Engineer: The target is the sensor of ECF-type sigma factor from Prolixibacter: MKKLILIAILFLSGPSLFAQHHSKKDFPGWDAIKNQKIAFLTEQLSLTPEEAQNFWPVYNMLESERAKIWHEKKDLEDAFHKDSTNMTDAQFRQMAEKYADIHLREGQMMKEYNEKLLKVLPANKVVTLYFAERKFMGYLMKEYRRKHDKD

The starting minibinder is: SVEEEADKLLDELYDRIVDLQERIEELAKRGEATEEMEDELQGFQFRYFSALPAYSKVEKESKSEEEIERRYEEVRAELLELLEDVKRLEKEV

The two are predicted to dock like this:
Amino acid sequence: MKKLILIAILFLSGPSLFAQHHSKKDFPGWDAIKNQKIAFLTEQLSLTPEEAQNFWPVYNMLESERAKIWHEKKDLEDAFHKDSTNMTDAQFRQMAEKYADIHLREGQMMKEYNEKLLKVLPANKVVTLYFAERKFMGYLMKEYRRKHDKD
Amino acid sequence: SVEEEADKLLDELYDRIVDLQERIEELAKRGEATEEMEDELQGFQFRYFSALPAYSKVEKESKSEEEIERRYEEVRAELLELLEDVKRLEKEV
Repeated sequence: MKKLILIAILFLSGPSLFAQHHSKKDFPGWDAIKNQKIAFLTEQLSLTPEEAQNFWPVYNMLESERAKIWHEKKDLEDAFHKDSTNMTDAQFRQMAEKYADIHLREGQMMKEYNEKLLKVLPANKVVTLYFAERKFMGYLMKEYRRKHDKD
Repeated sequence: SVEEEADKLLDELYDRIVDLQERIEELAKRGEATEEMEDELQGFQFRYFSALPAYSKVEKESKSEEEIERRYEEVRAELLELLEDVKRLEKEV
């Protein structure tokens, strides 16, 4: 009886947004993808409640730092695309330096957060996190296909 | 229409990227997948899921028929570039 109640609660407590019937014009956006990522990583890491409490603040900060670097890279690429025909040699040298600096900062950020993650998770779960992150977009592709095929 | 073309490109890209994902996963099981193949695949997946919200927002956020057509043209252009890149990797896998 307790197992049946638990199973029924799990089935009723919230399918993913991608399991819902959506057309391409009703795609719910990046917030829905973020929520799917949270659910995916929680399962892949088998996070205990205590681990989750300590992990998510660190991981969310890492994701915020990734977004900042991504925007800096995008801004640099956009500036090159828009202005390159009117740039001086000095401006190209500065742009080249910024690009190389972005790469260095990406590596430094990952090394810093590797240390922070090891403080809040067992090492096996930190490694699992890195490989799970690589799998997430592929998981999302398959989840979206299941809904698309029913449409 | 440009909207209909973008819609068809999204369907075609979905099918091709999922197929490519499955083929690269099989290569990886045999130790034959390169890091470059896997990185390119991840890029395609990201670009596809970036195009979906751009596509879904066109009619919701646009104020004129001209803006709707322009934004669908932008989405289509991005999808055509993605398709070309996907086809290039397909030849190597």

Analyst: All structures and outcomes here are computed predictions, with nothing measured in a lab.

Engineer: Binder Q21 rests against target G138 and hydrogen-bonds to its backbone. Does Q21S damage the interface?

Analyst: Yes, binding likely suffers. S21 makes no lasting contact, probably because serine is too short to reach that backbone. The starting design stays.

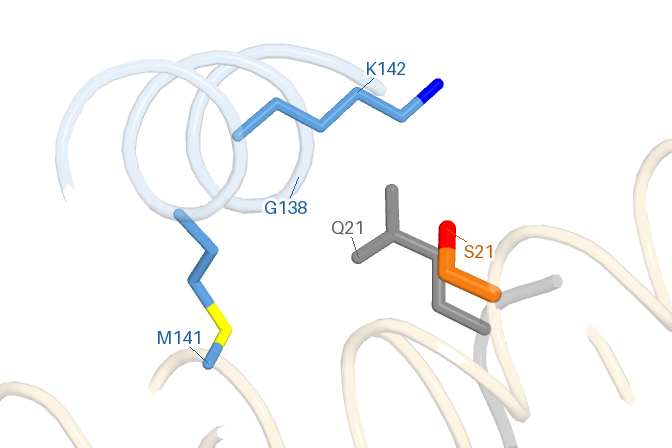
Q21S is shown near target G138, M141 and K142, with the old side chain gray, the new one orange and target residues blue. The close-ups each come from a single predicted structure, whose polar contacts are dashed; only those that persist from model to model count as bonds in the text.

Engineer: Binder Q42 touches target R134 and hydrogen-bonds to its backbone. Is the Q42I variant predicted to be the better binder?

Analyst: No, it is predicted to be comparable, so it is not kept. Isoleucine still touches R134 but cannot form the hydrogen bond, which suggests that bond is dispensable.

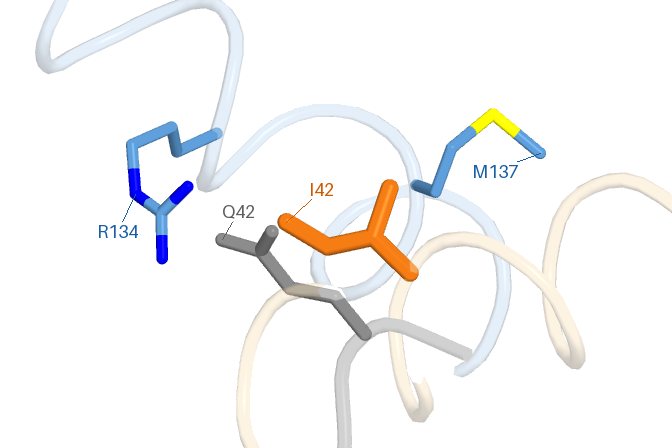
Q42I is shown with target R134 and M137.

Engineer: Binder Q45 lies against target M137 and M141. What would you expect from Q45M?

Analyst: Expect roughly unchanged binding, so Q45 stays. M45 meets both methionines and target G138, but binder V18, Q21 and P53 each lose a contact, perhaps offsetting any gain.

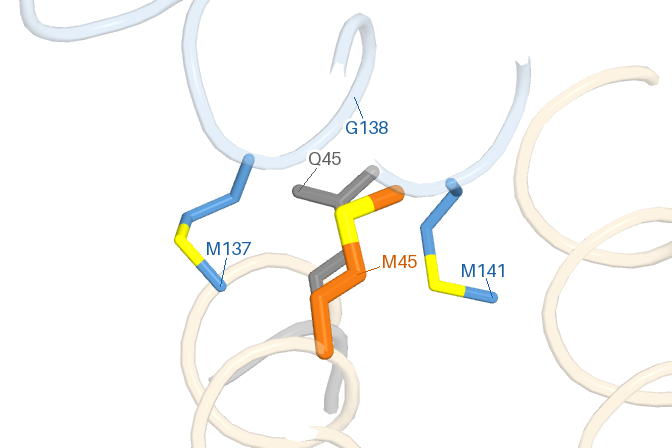
Q45M is shown with target M137, G138 and M141.

Engineer: Binder L10 touches target K24, E38 forms a salt bridge with target R134, and L52 sits against target K24, F27 and Y144. With L10Q+E38Q+L52F, does the binder hold on any differently?

Analyst: Yes, its predicted hold weakens. Q10 hydrogen-bonds to K24, neutral Q38 loses the bridge, and F52 keeps only F27 and Y144. The binder shifts, and its E3 and D11 lose salt bridges to target K25 and K24. Lost charge pairing may be responsible, but no single replacement can be blamed.

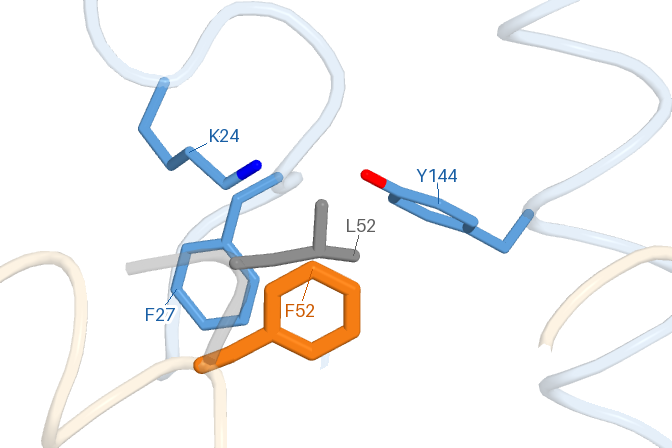
L52F is shown with target K24, F27 and Y144.

Engineer: Back at binder Q42, beside target R134, what would you anticipate from Q42M?

Analyst: Essentially no predicted change, so it is set aside. Methionine trades the backbone hydrogen bond for contact with target M137 while staying against R134. The position seems tolerant.

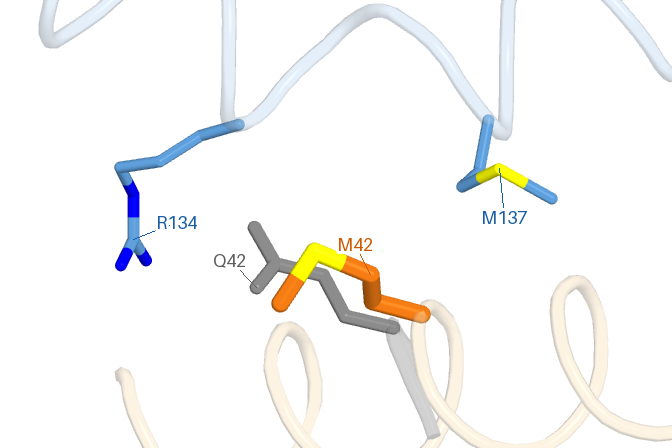
Q42M is shown with target R134 and M137.

Engineer: Binder D15 has no stable partner, while E25 and E59 form salt bridges with target K142 and K25, respectively. Does D15E+E25K+E59D harm the interface?

Analyst: Yes, binding likely weakens. Neither E15 nor the shorter D59 holds a contact, and the binder's new lysine sits near positively charged K142. The binder moves, and its E22 pairs with K142 instead. Repulsion and the broken bridges are plausible causes, though their effects are not separated.

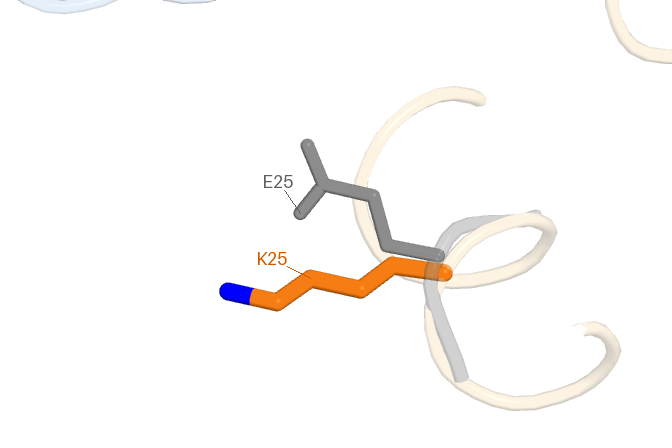
E25K is shown with the old binder laid onto the new pose and no target residue close enough to draw.

Engineer: P53, in the binder's second helix, touches target F27 and W30. Is P53I predicted to bind better?

Analyst: Yes, far better, and it becomes the best design so far. I53 fits against target F27, G29 and W30. A branched hydrophobic side chain probably suits this aromatic patch, and removing proline may steady the helix. Reaching G29 is unlikely to be the whole reason, since proline also reaches it in the Q42I variant without benefit.

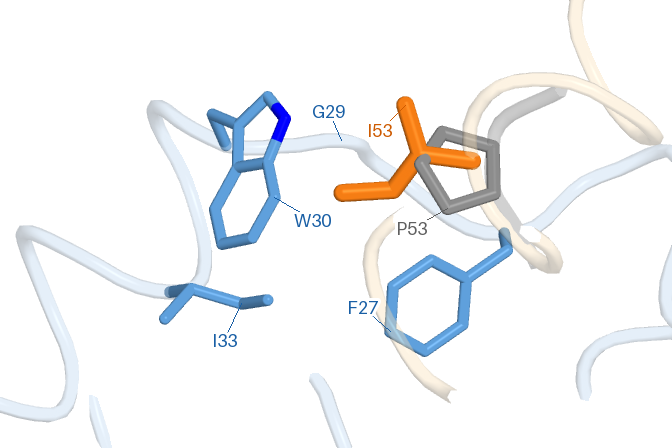
P53I is shown with target F27, G29, W30 and I33.

Engineer: In that design, binder E35 has no regular contact, Q42 only grazes target E133 and R134, and Y48 touches target M141. What would you expect from E35F+Q42I+Y48F?

Analyst: Expect stronger binding, probably. All three join I53 in the best design so far. F35 brushes R134, I42 settles against it, and F48 meets target M141 and Y144. Added nonpolar contact may explain the gain, but no replacement earns the credit alone.

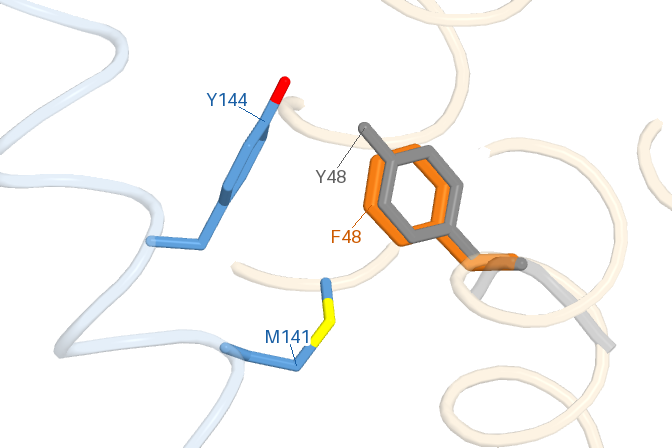
Y48F is shown with target M141 and Y144.

Engineer: Binder Y14 lies against target M141, Y144 and R145, hydrogen-bonding to the backbones of M141 and R145. Binder Q45 touches target M137 and M141 and bonds to the G138 backbone, while binder F46 meets target W30. Does Y14E+Q45M+F46Y change the hold?

Analyst: Not really; the predicted hold is similar, and the variant is not kept. E14 retains its neighbors, exchanging the backbone bonds for a salt bridge with R145 and a hydrogen bond to target H148. M45 touches M137, G138 and M141, and Y46 stays on W30. Gains and losses may balance.

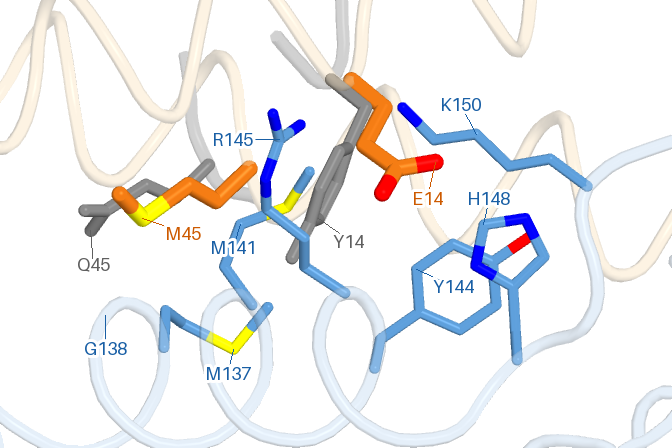
Y14E+Q45M is shown with target residues including M137, G138, M141, Y144, R145 and H148.

Engineer: Binder L10 touches target K24, F46 touches target W30, and F49 nestles among target F27, I33, M137, L140, M141 and Y144. What do you anticipate from L10K+F46D+F49L?

Analyst: A large predicted decline. The binder cannot be placed reliably, so its new contacts are unknown. Lysine beside lysine, a charge against tryptophan and a smaller residue in the hydrophobic center could each contribute.

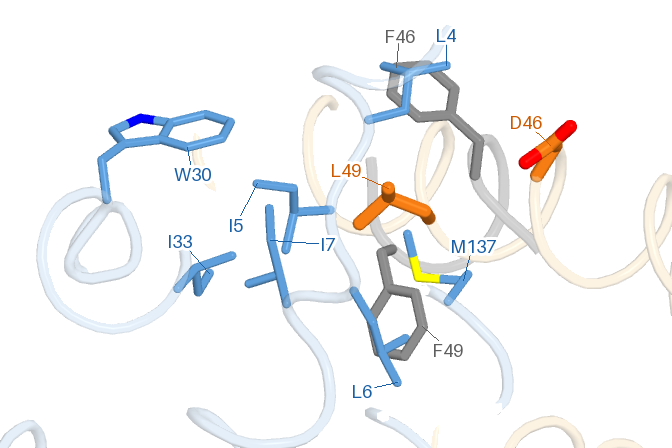
F46D+F49L is shown with target residues including I7, W30, I33 and M137.

Engineer: Binder S56 touches target K25. Does S56W hurt the interface?

Analyst: Yes, binding likely suffers. Tryptophan spreads over target K25, D26, F27 and P28 and hydrogen-bonds to the backbones of K25 and F27, while binder K60 loses its bond to the K25 backbone. With so much added contact, the decline has no clear explanation.

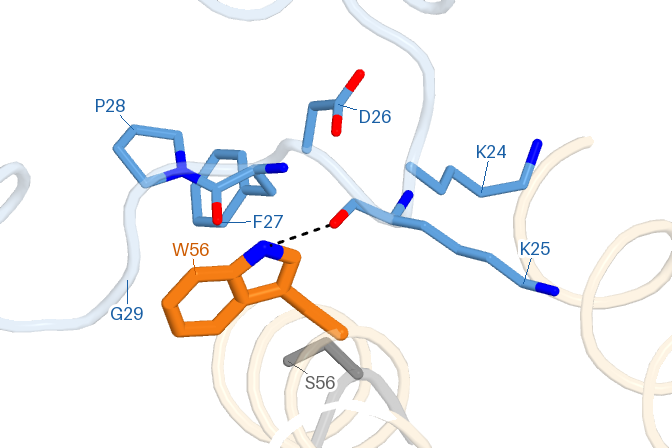
S56W is shown with the target loop from K24 to G29.

Engineer: Binder Y14 still lies along target M141, Y144 and R145, with its backbone hydrogen bonds. Is Y14E alone predicted to be better?

Analyst: No, it is predicted to be comparable, and Y14 stays. Glutamate gives up M141 and the backbone bonds but keeps Y144 and R145. A new hydrogen bond to target H148 may compensate.

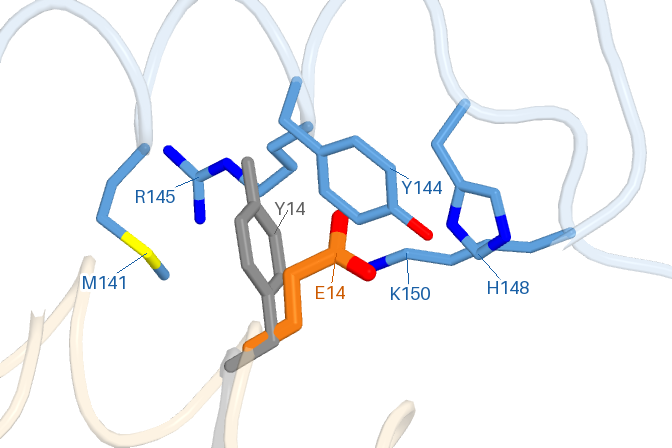
Y14E is shown with target M141, Y144, R145, H148 and K150.

Engineer: Binder I53 contacts target F27, G29 and W30. What would you expect from I53Y?

Analyst: Expect much weaker binding. Tyrosine keeps F27 and W30 but loses G29. The binder shifts, with its D7 replacing E3 in a salt bridge to target K25. The ring is probably too bulky to sit as isoleucine does.

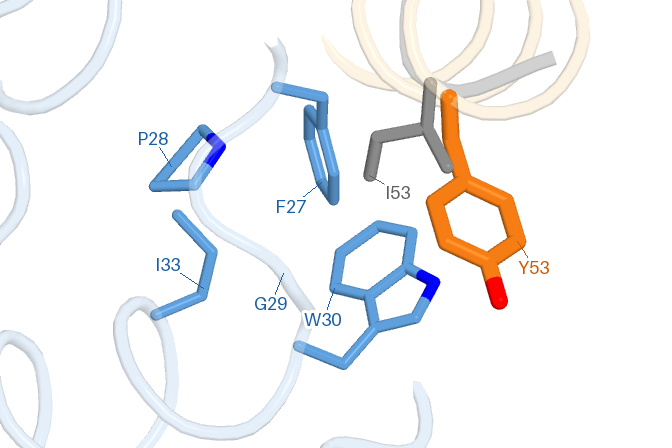
I53Y is shown with target F27, P28, G29, W30 and I33.

Engineer: Binder F48 leans on target M141 and Y144. If we swap in F48A, does the hold change?

Analyst: Yes, it is predicted to loosen. Alanine hardly reaches M141, binder F49 loses Y144, and binder Y14 loses its bond to the M141 backbone. The ring seems both to cover the target helix and to support neighboring contacts.

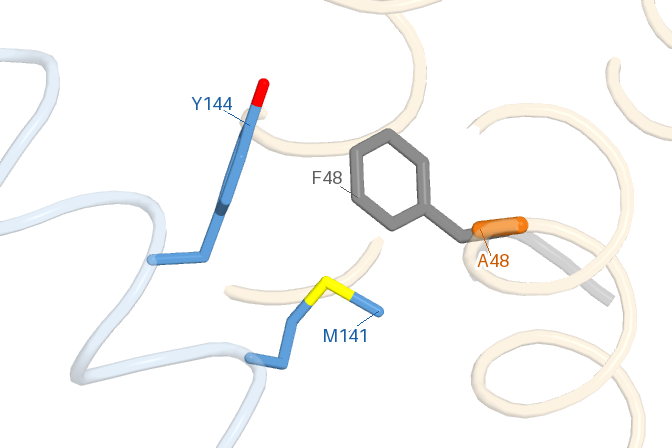
F48A is shown with target M141 and Y144.

Engineer: Binder L10 touches target K24, I53 meets target F27, G29 and W30, and Y55 lies along target K24 and K25. What do you anticipate from L10V+I53F+Y55N?

Analyst: A steep predicted decline. The binder is repositioned: V10 just brushes target Y144, F53 meets target F27 and I33, and N55 has no lasting contact. This fits the idea that a ring at 53 is too large, though losing contact with the lysines may matter too.

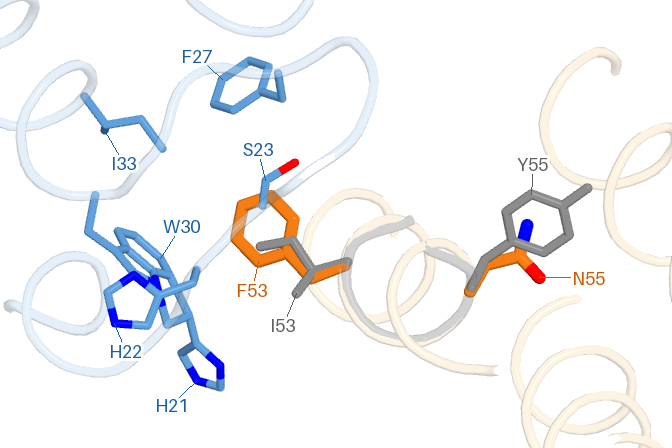
I53F+Y55N is shown with target H21, H22, S23, F27, W30 and I33, with the old binder laid onto the new pose.

Engineer: Binder E25 pairs with target K142, L52 touches target K24, F27 and Y144, and K60 hydrogen-bonds to the target K25 backbone. Does E25K+L52F+K60N damage the interface?

Analyst: Yes, binding likely weakens. The new lysine faces a like charge at K142, and N60 scarcely reaches target K25. F52 keeps leucine's partners, but binder F48 and F49 lose Y144, which suggests crowding. E25K and L52F each appear in another weaker variant, though never alone.

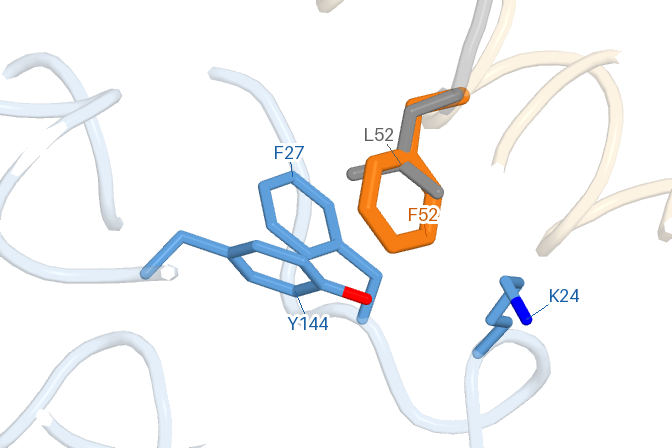
L52F is shown with target K24, F27 and Y144.

Engineer: A77, in the binder's third helix, has no consistent contact with the target. Is A77D predicted to bind better?

Analyst: No, predicted binding is comparable, and it is not kept. Aspartate finds no partner either, presumably because it lies away from the interface.

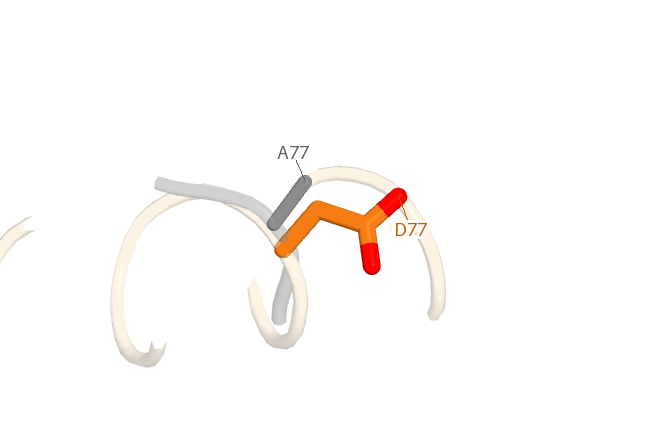
A77D is shown with no target residue close enough to draw.

Engineer: Which design is best overall?

Analyst: The one carrying E35F+Q42I+Y48F+P53I, which has a confidently modelled interface and is predicted to bind far better than the start: SVEEEADKLLDELYDRIVDLQERIEELAKRGEATFEMEDELIGFQFRFFSALIAYSKVEKESKSEEEIERRYEEVRAELLELLEDVKRLEKEV

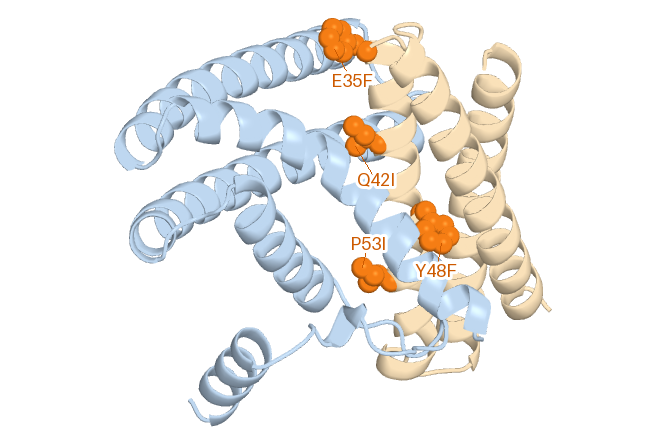
The final complex is shown with the target pale blue, the binder pale orange and the side chains that differ from the start as orange spheres.

Engineer: What does this target want from a binder?

Analyst: The predictions favor a hydrophobic face on the binder's second helix. F49 sits at its center, between target F27 and I33 and the helix bearing M137, M141 and Y144, flanked by binder F46, L52 and an aromatic ring at 48. The clearest gain is isoleucine at 53, against target F27, G29 and W30.

Around that face, they favor acidic binder residues opposite the target's positive charges: E3 and E59 at K25, D7 and D11 at K24, E22 at R145, E25 at K142, and E38 and D39 at R134. Binder position 21 appears to need glutamine's reach, whereas 14 accepts tyrosine or glutamate, 42 glutamine, isoleucine or methionine, and 45 glutamine or methionine.

They argue against tyrosine at 53, tryptophan at 56, alanine at 48 and serine at 21. With less certainty, since the evidence comes from combined replacements, they also disfavor phenylalanine at 52 or 53, shrinking F49 or Y55, a charge at 46, and lysines facing the target's own.